# Redesigning a two-helix face against a SUKH superfamily protein

Target, a SUKH superfamily protein from Actinomycetes (possibly one domain of it): MTVVDERERRRAAGSVARCLMWSAERIAQDNTRFRGSVDFAELYMPFDPLVFFSDAGNGDQFAVVMRGNREVYVWNHEDDSRTWVAPTVLRFLEEWMTGRLKV

Starting binder, an 88-residue minibinder: MSEEEEENDEEDFAFFIYLFLSLRKIANVFFLTKDVFEKIRKLQEAFRNFIRSAKAKGLEIDEEFEKELREMLERLMERSLEEAEEEQ

Here is the predicted structure of the unmutated complex.
């Protein structure tokens, strides 16, 4: 198994995933549901500073931090980690569109 | 000293929703427009329309953010040309 093959597969998936940025309605609805869910509160740390806006694949999701530097993180749904991805949403999208996003 | 986080959060959220809608349009142009020169023209128009519409809505676009948008546009146009040449 090589890291290069996985990066190339992610790049190909990224060009198909151009429709994965959520609609405004989904962003509003899903973020409200995530933050209000009793089941999620039992499993995960609070989401409050994060606003989810896109699927990262396999159940993981990208989010922007609404306060502070407005950076982008990926949330890992299996272990609840929040890993820095990009310094801004603009940079996130550009890297994702050009196949250079390292997640 | 007294920053009203709740008002700032609502303004920031509205800005990001508007930004996300605009970025989806830009991504659609980038991935779906086949002709490279048409893609470049549509990318330029989409970025220009985003800035114009945001200012008309009273959203603050400071000088650094506008510079970031222009630089992003330039890089996407360069990438589009590179991809067209690679397909040749």
């Amino acid at each position: 198994m090589t890291v290069v093959d996985e990066r190339e597969r992610r790049r190909a998936a990224g060009s198909v995933a151009r429709c994965l940025m959520w609609s405004a309605e989904r962003i509003a609805q899903d973020n409200t549901r995530f933050r209000g869910s009793v089941d999620f509160a039992e499993l995960y740390m609070p989401f409050d500073p994060l606003v989810f806006f896109s699927d990262a694949g396999n159940g993981d999701q990208f989010a922007v931090v609404m306060r502070g530097n407005r950076e982008v993180y990926v949330w890992n749904h299996e272990d609840d980690s929040r890993t820095w991805v990009a310094p801004t949403v603009l940079r996130f999208l550009e890297e994702w569109m050009t196949g250079r996003l390292k997640v | 000293m007294s920053e009203e986080e709740e008002e700032n959060d609502e303004e920031d959220f509205a800005f990001f929703i508007y930004l996300f809608l605009s970025l989806r349009k830009i991504a659609n142009v980038f991935f779906l427009t086949k002709d490279v020169f048409e893609k470049i023209r549509k990318l330029q128009e989409a970025f220009r329309n985003f800035i114009r519409s945001a200012k008309a809505k009273g959203l603050e676009i400071d000088e650094e953010f506008e510079k970031e948008l222009r630089e992003m546009l330039e890089r996407l146009m360069e990438r589009s040309l590179e991809e067209a040449e690679e397909e040749q």

The target site was mostly nonpolar. Its helices offered Leu20, Ala24, Ile27, Leu90, Leu93 and Met97, and its strands added Val51, Phe53 and Val64. Charge sat around this surface: Arg67 and Arg70 in a loop, and Glu94 on a helix.

The starting binder met the site with helix 1 and helix 3. Helix 1 supplied a row of phenylalanines and leucines, with Asp9 and Asp12 facing the target's Arg67 and Arg70. Helix 3 brought Phe65, Leu69, Met72 and Leu76, plus Arg75 opposite the target's Glu94.

Both the structures and the verdicts below came from computation, with models building each interface and scoring its expected binding; nothing was measured. Each mutant was compared with the running best, which at the outset was the starting binder.

## Asp12 to Asn, Leu23 to His, Phe30 to Ala

All three replacements fell on helix 1. Asp12 had made a salt bridge with the target's Arg70 and touched Met66. Leu23 had sat against Met21, Leu90 and Leu93, and Phe30 against Met97.

The mutant was strongly disfavored by the calculation, so the starting binder remained the running best. The model gave no reliable placement for the new side chains. Polar histidine in Leu23's nonpolar surroundings was a plausible cost, but the three effects could not be separated.

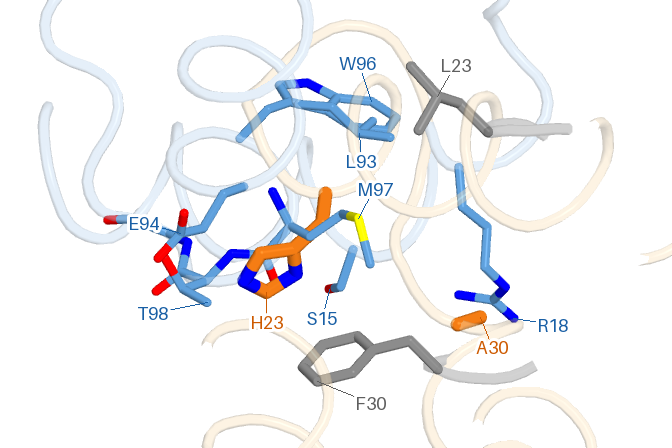
Leu23 to His and Phe30 to Ala, with the old side chains in gray, the new ones in orange and target residues including Leu93, Trp96 and Met97 in blue, the mutant laid onto the earlier pose. Dashes in these pictures mark polar contacts in a single prediction; the text follows the consensus of the predictions, so the two can differ.

## Asp9 to Trp, Arg24 to Tyr, Arg79 to Ser

Asp9, on helix 1, had formed a salt bridge with the target's Arg67. Arg24, further along that helix, had lain against Met21 and Trp22, its side chain hydrogen-bonded to the backbone of Met21. Arg79, on helix 3, had touched Thr98.

This mutant scored far below the running best, which was kept. With no dependable pose for the new residues, the contacts could not say which replacement did the damage.

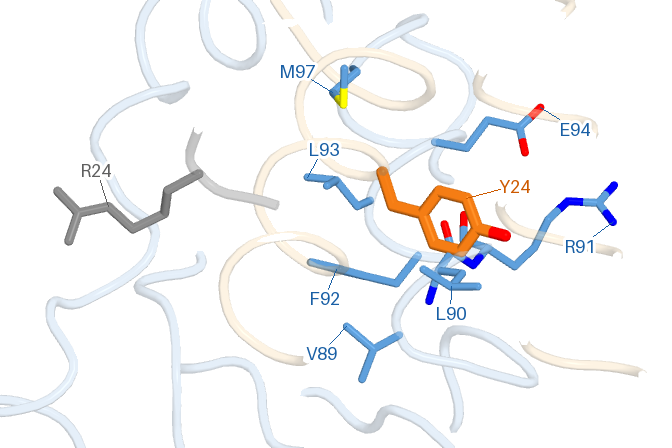
Arg24 to Tyr, laid onto the earlier pose, near target residues including Leu90, Leu93 and Met97.

## Phe20 to Leu

Phe20 sat mid-helix 1, against the target's Ile27, Phe53, Val64 and Val89. The replacement kept a nonpolar side chain but removed the ring.

The calculation saw little difference, and the running best stayed in place. Leu20 kept only Phe53, while the binder's neighboring Phe16 gained Phe53 and lost Arg70. That neighbor's shift may have offset part of the loss.

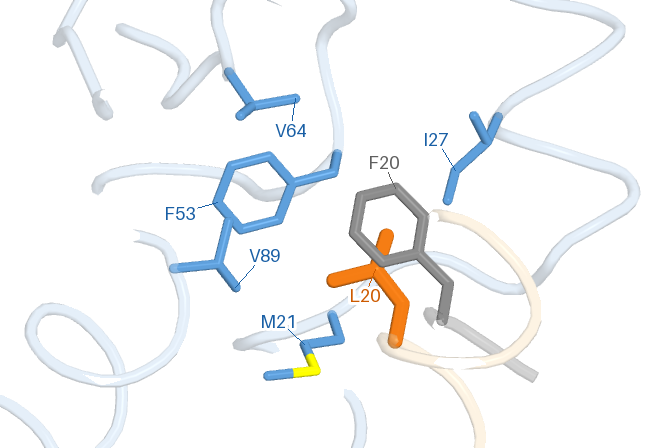
Phe20 to Leu, with the target's Met21, Ile27, Phe53, Val64 and Val89.

## Ala27 to Asp

Ala27 was a small residue on helix 1, just grazing the target's Met97. Aspartate brought a negative charge to that spot.

It was strongly disfavored by the calculation, and Ala27 was retained. No confident placement emerged for Asp27. The likely reason was that a charged group is costly to bury beside a nonpolar side chain such as Met97.

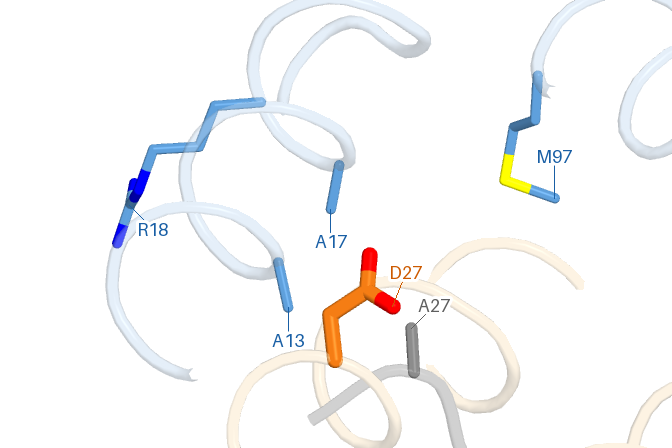
Ala27 to Asp, with the target's Ala13, Ala17, Arg18 and Met97.

## Met72 to Ile

Met72, on helix 3, had reached the target's Leu90, Leu93 and Glu94. Isoleucine is also nonpolar, but shorter and branched.

The mutant scored below the running best, so methionine stayed. Ile72 still met Leu90 and Glu94 but no longer Leu93. The binder's Phe15 gained Arg70 and its Glu68 gained Thr88, evidently without making up the difference. Isoleucine's shorter reach probably explains the lost contact.

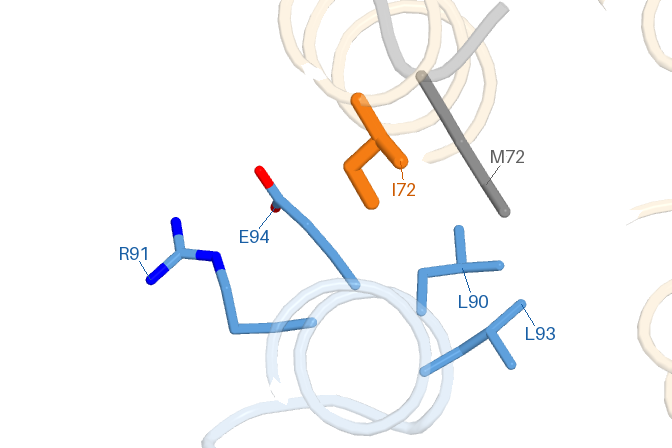
Met72 to Ile, with the target's Leu90, Arg91, Leu93 and Glu94.

## Phe31 to Gln

Near the end of helix 1, Phe31 had rested on the target's Met97. Glutamine replaced its aromatic ring with a polar amide.

The calculation came down heavily against this mutant, and the running best did not change. Gln31 had no trustworthy pose. The probable cost was losing a large nonpolar ring where the target offered a nonpolar partner.

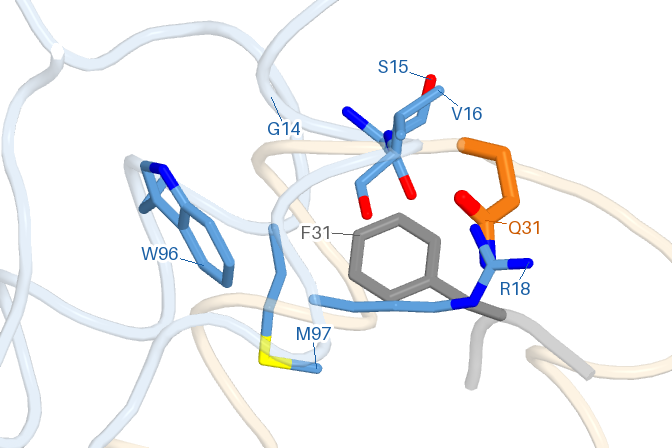
Phe31 to Gln, laid onto the earlier pose, with target residues including Val16, Trp96 and Met97.

## Leu32 to Ala

Next door, Leu32 had touched only the target's Arg18. Alanine cut the side chain back to a stub.

The score hardly moved, and the running best was kept. Ala32 made no lasting contact with the target. A lone nonpolar contact with a charged arginine was probably worth little to begin with.

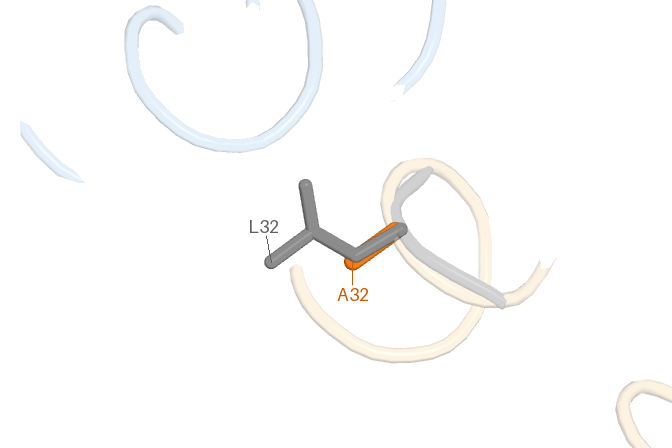
Leu32 to Ala, with the old binder laid onto the new pose and no target residue near enough to draw.

## Arg79 to Tyr

Arg79, on helix 3, had touched the target's Thr98, in a neighborhood that also held the target's Arg7, Arg10 and Arg100. Tyrosine exchanged the positive charge for an aromatic ring.

This mutant was favored by the calculation and became the running best. Tyr79 still touched Thr98. Elsewhere, the binder's Arg24 gained Ser23 and Glu68 gained Thr88, while Phe13 lost Ile27. Removing a positive charge from a region rich in arginine may have helped.

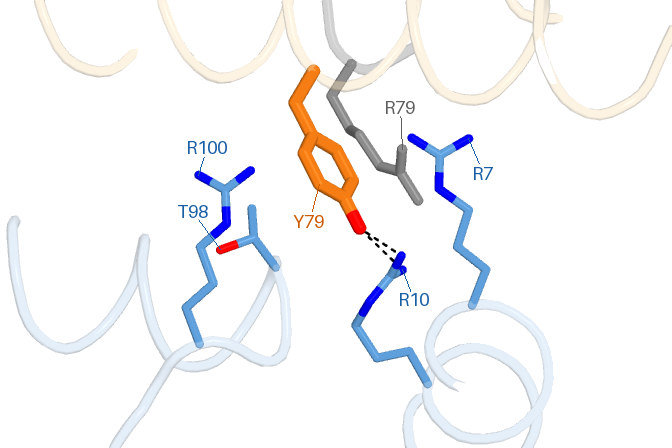
Arg79 to Tyr, with the target's Arg7, Arg10, Thr98 and Arg100.

## Phe30 to Leu

Phe30 had faced the target's Met97 from helix 1. Leucine stayed nonpolar but was smaller and had no ring.

The mutant scored far below the running best, and Phe30 stayed. Leu30 still met Met97, yet contacts disappeared elsewhere: Arg24 with Ser23, Met72 with Leu93, and Leu76 with Met97. The smaller side chain may have filled the space less well, loosening its surroundings.

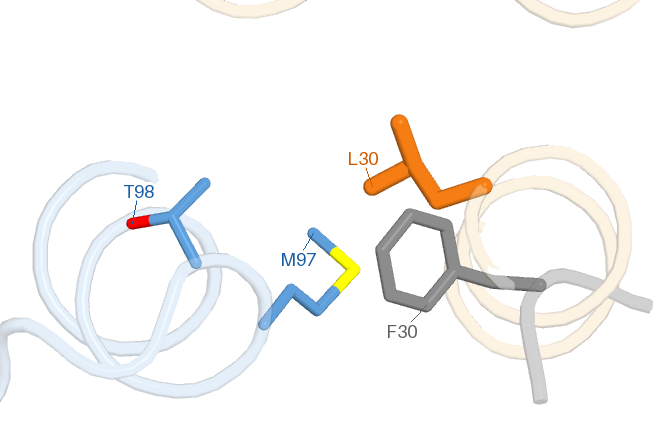
Phe30 to Leu, with the target's Met97 and Thr98.

## Glu68 to Asp

Glu68, on helix 3, had hydrogen-bonded to the target's Thr88 and touched Leu90. Aspartate kept the negative charge on a shorter side chain.

The calculation rated the two about equally, so the running best was unchanged. Asp68 only skimmed Leu90 and lost Thr88, as its shorter reach would suggest. Those contacts seem to have carried little predicted weight.

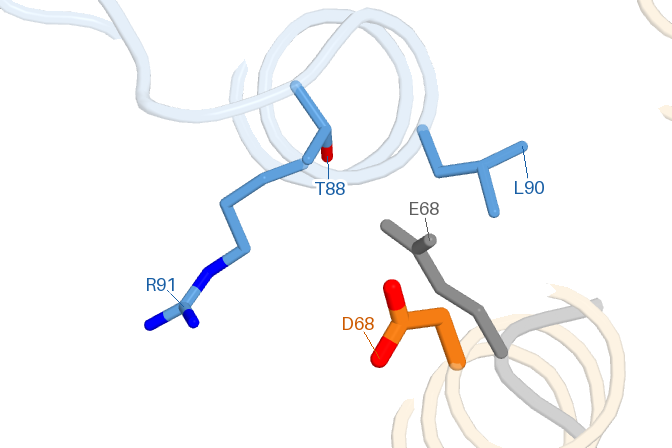
Glu68 to Asp, with the target's Thr88, Leu90 and Arg91.

## Phe15 to Asn, Phe31 to Tyr, Phe65 to Leu

Phe15 had only brushed the target's Arg70. Phe31 now touched Gly14, Trp96 and Met97, and Phe65, on helix 3, lay against Leu90.

Together, these replacements were strongly disfavored, and none was carried forward. The model could not place the new side chains with confidence. Tyrosine's added hydroxyl may have suited position 31 poorly, but the other two replacements could equally be to blame.

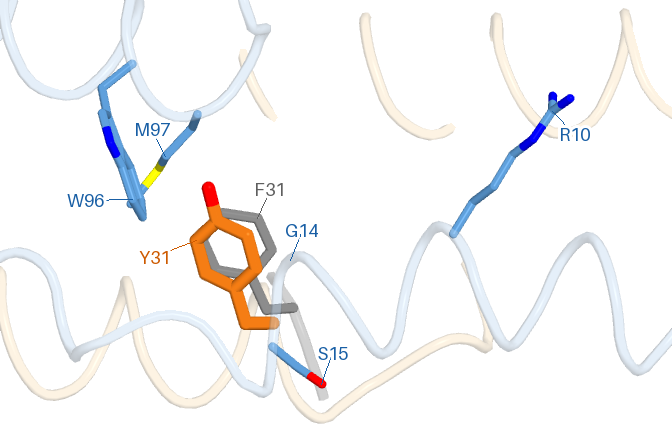
Phe31 to Tyr, with the target's Arg10, Gly14, Ser15, Trp96 and Met97.

## Arg24 to Gln

In the running best, Arg24 lay against the target's Met21 and Ser23. Glutamine was shorter and uncharged, though still polar.

The result was close to a tie, and arginine was kept. Gln24 held on to Met21 and its side chain hydrogen-bonded to that residue's backbone, while the binder's Phe13 gained Ile27 and Phe20 gained Met21. A polar side chain, charged or not, seemed adequate here.

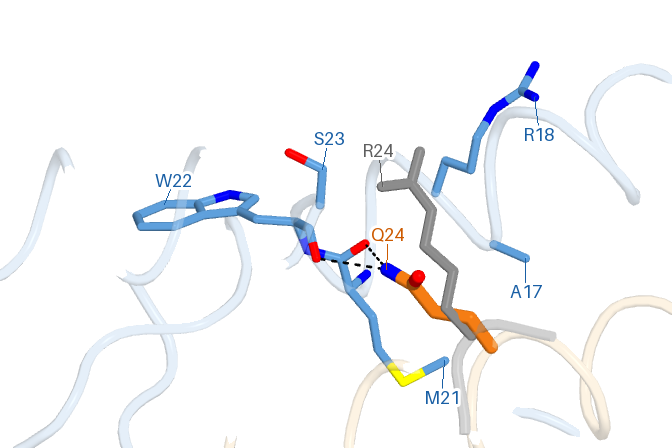
Arg24 to Gln, with target residues including Met21, Trp22 and Ser23.

## Glu68 to Gln

Position 68 came up again, with Glu68 still bonded to the target's Thr88 and resting on Leu90. Glutamine kept the length and dropped the charge.

Again the score was nearly level, and the running best stood. Gln68 made only faint contact with Thr88 and Leu90. Neither the charge nor the side chain's length appeared to matter much to the prediction.

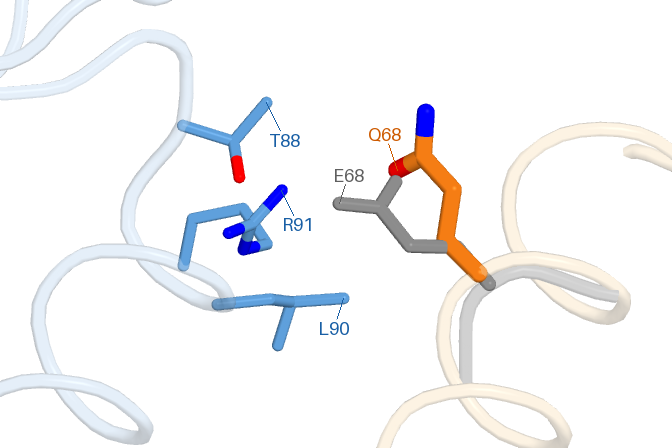
Glu68 to Gln, with the target's Thr88, Leu90 and Arg91.

## Phe16 to Tyr, Ala27 to Val, Phe65 to Leu

Phe16 had touched the target's Val64, Met66 and Arg70. Ala27 had met Met97, and Phe65 had met Leu90.

The trio scored above the running best and replaced it. Tyr16 kept all its partners, and its side chain added a hydrogen bond to the backbone of Met66. Val27 reached Ala17, Leu20, Leu93 and Met97, while Leu65 moved to Arg70. Valine's extra nonpolar bulk fitted that setting, but the gain belonged to the group.

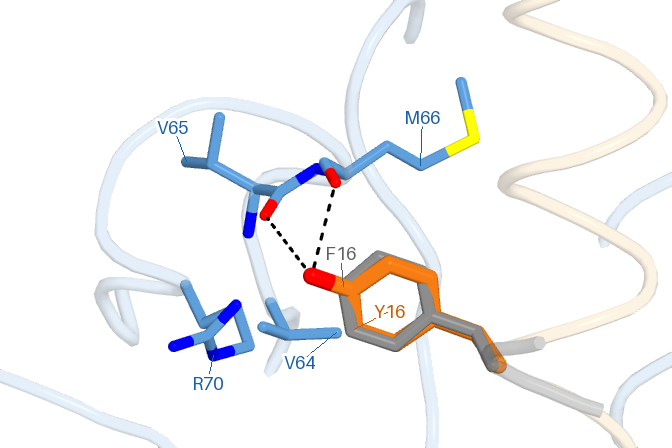
Phe16 to Tyr, with the target's Val64, Val65, Met66 and Arg70.

## Phe20 to Leu, on the new background

The same replacement was now made in the updated binder, where Phe20 again touched Ile27, Phe53, Val64 and Val89.

This time it was favored by the calculation and carried forward. Leu20 met Met21, Ile27, Val51, Phe53 and Val64, and the binder's Phe13 gained Arg35. Three contacts went: Asp9 with Arg67, Ile17 with Ala28, and Leu23 with Met21. The altered surroundings probably let the smaller leucine settle better, though which earlier change mattered is unknown.

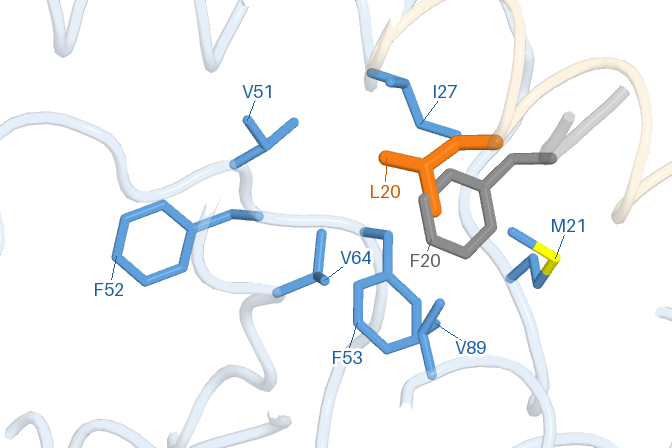
Phe20 to Leu on the updated binder, with target residues including Met21, Val51, Phe53 and Val64.

## Met72 to Phe, Leu76 to Gln, Glu86 to Arg

All three lay on helix 3. Met72 had touched the target's Leu90 and Glu94, Leu76 had touched Met97, and Glu86 had no steady contact.

The mutant scored below the running best, which was retained. Phe72 added Met97 to its partners and Gln76 still touched that residue. Asp9 regained its salt bridge with Arg67, but Val27 lost Met97. Polar glutamine against Met97 was a possible cost, though the contacts did not settle the matter.

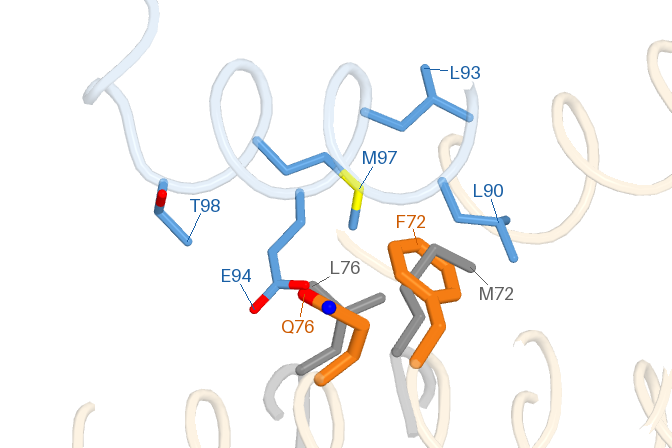
Met72 to Phe and Leu76 to Gln, with target residues including Leu90, Glu94 and Met97.

## Ile17 to Phe, Leu69 to Ile, Glu87 to Ala

Ile17, on helix 1, had touched the target's Ile27. Leu69, on helix 3, had met Leu90, and Glu87 had made no steady contact.

The calculation favored this mutant over the running best, and all three replacements were kept. Phe17 reached Ala24, Ile27 and Ala28, Ile69 stayed on Leu90, and Ala87 remained free of the target. Tyr16 also gained Val65, though Leu20 lost Ile27. Phe17's larger nonpolar surface may have contributed, but the three were never tested apart.

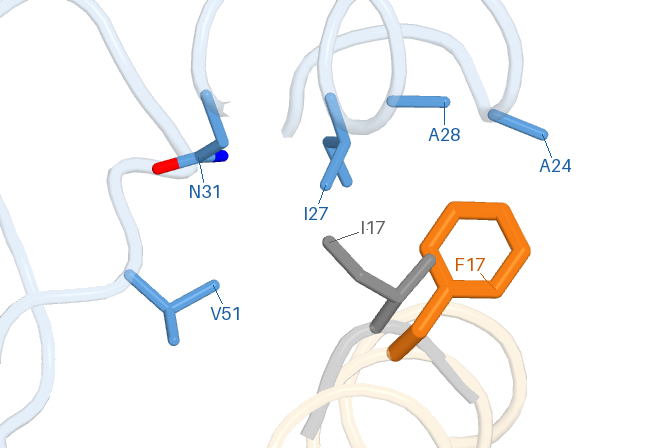
Ile17 to Phe, with the target's Ala24, Ile27, Ala28, Asn31 and Val51.

## The resulting binder

That mutant was the overall best, and it scored far above the starting binder. It carried Tyr16, Phe17, Leu20, Val27, Leu65, Ile69, Tyr79 and Ala87.

Final binder: MSEEEEENDEEDFAFYFYLLLSLRKIVNVFFLTKDVFEKIRKLQEAFRNFIRSAKAKGLEIDEELEKEIREMLERLMEYSLEEAEEAQ

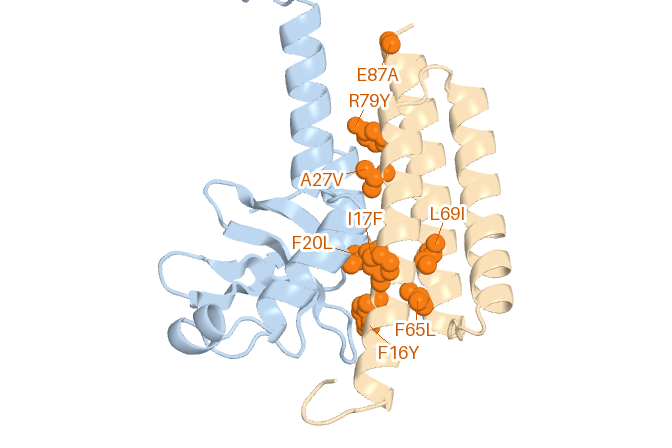
The whole final complex, with the target in pale blue, the binder in pale orange and the side chains that differ from the start as orange spheres.

## What this target wants from a binder

The predictions favored a nonpolar helix 1 face. Phe30 and Phe31, both near the target's Met97, gave the clearest message: leucine at 30 and glutamine at 31 were each strongly disfavored alone. Position 27 called for something small and nonpolar. Aspartate failed badly there, while valine belonged to a favored trio.

Further along the helix, Tyr16 and Phe17 also arrived in favored groups, so their individual worth remains open. Leucine at 20 was neutral at first and favored later, a reminder that a replacement's value depends on its surroundings.

On helix 3, methionine remained the best choice tried at 72: isoleucine was disfavored alone, and phenylalanine within a disfavored trio. Tyrosine at 79, near Thr98 and several target arginines, was favored by itself. Positions 24, 32 and 68 tolerated the single replacements tried, so they look like poor places to seek large gains.

Charge belonged at the rim. The final model paired Asp9 with Arg67, Glu68 with Arg70, and Arg75 with Glu94, but no trial isolated the value of any of these pairs. What the predictions most clearly advised against was placing polar or charged groups, or trimming aromatic rings, where helix 1 meets Met97.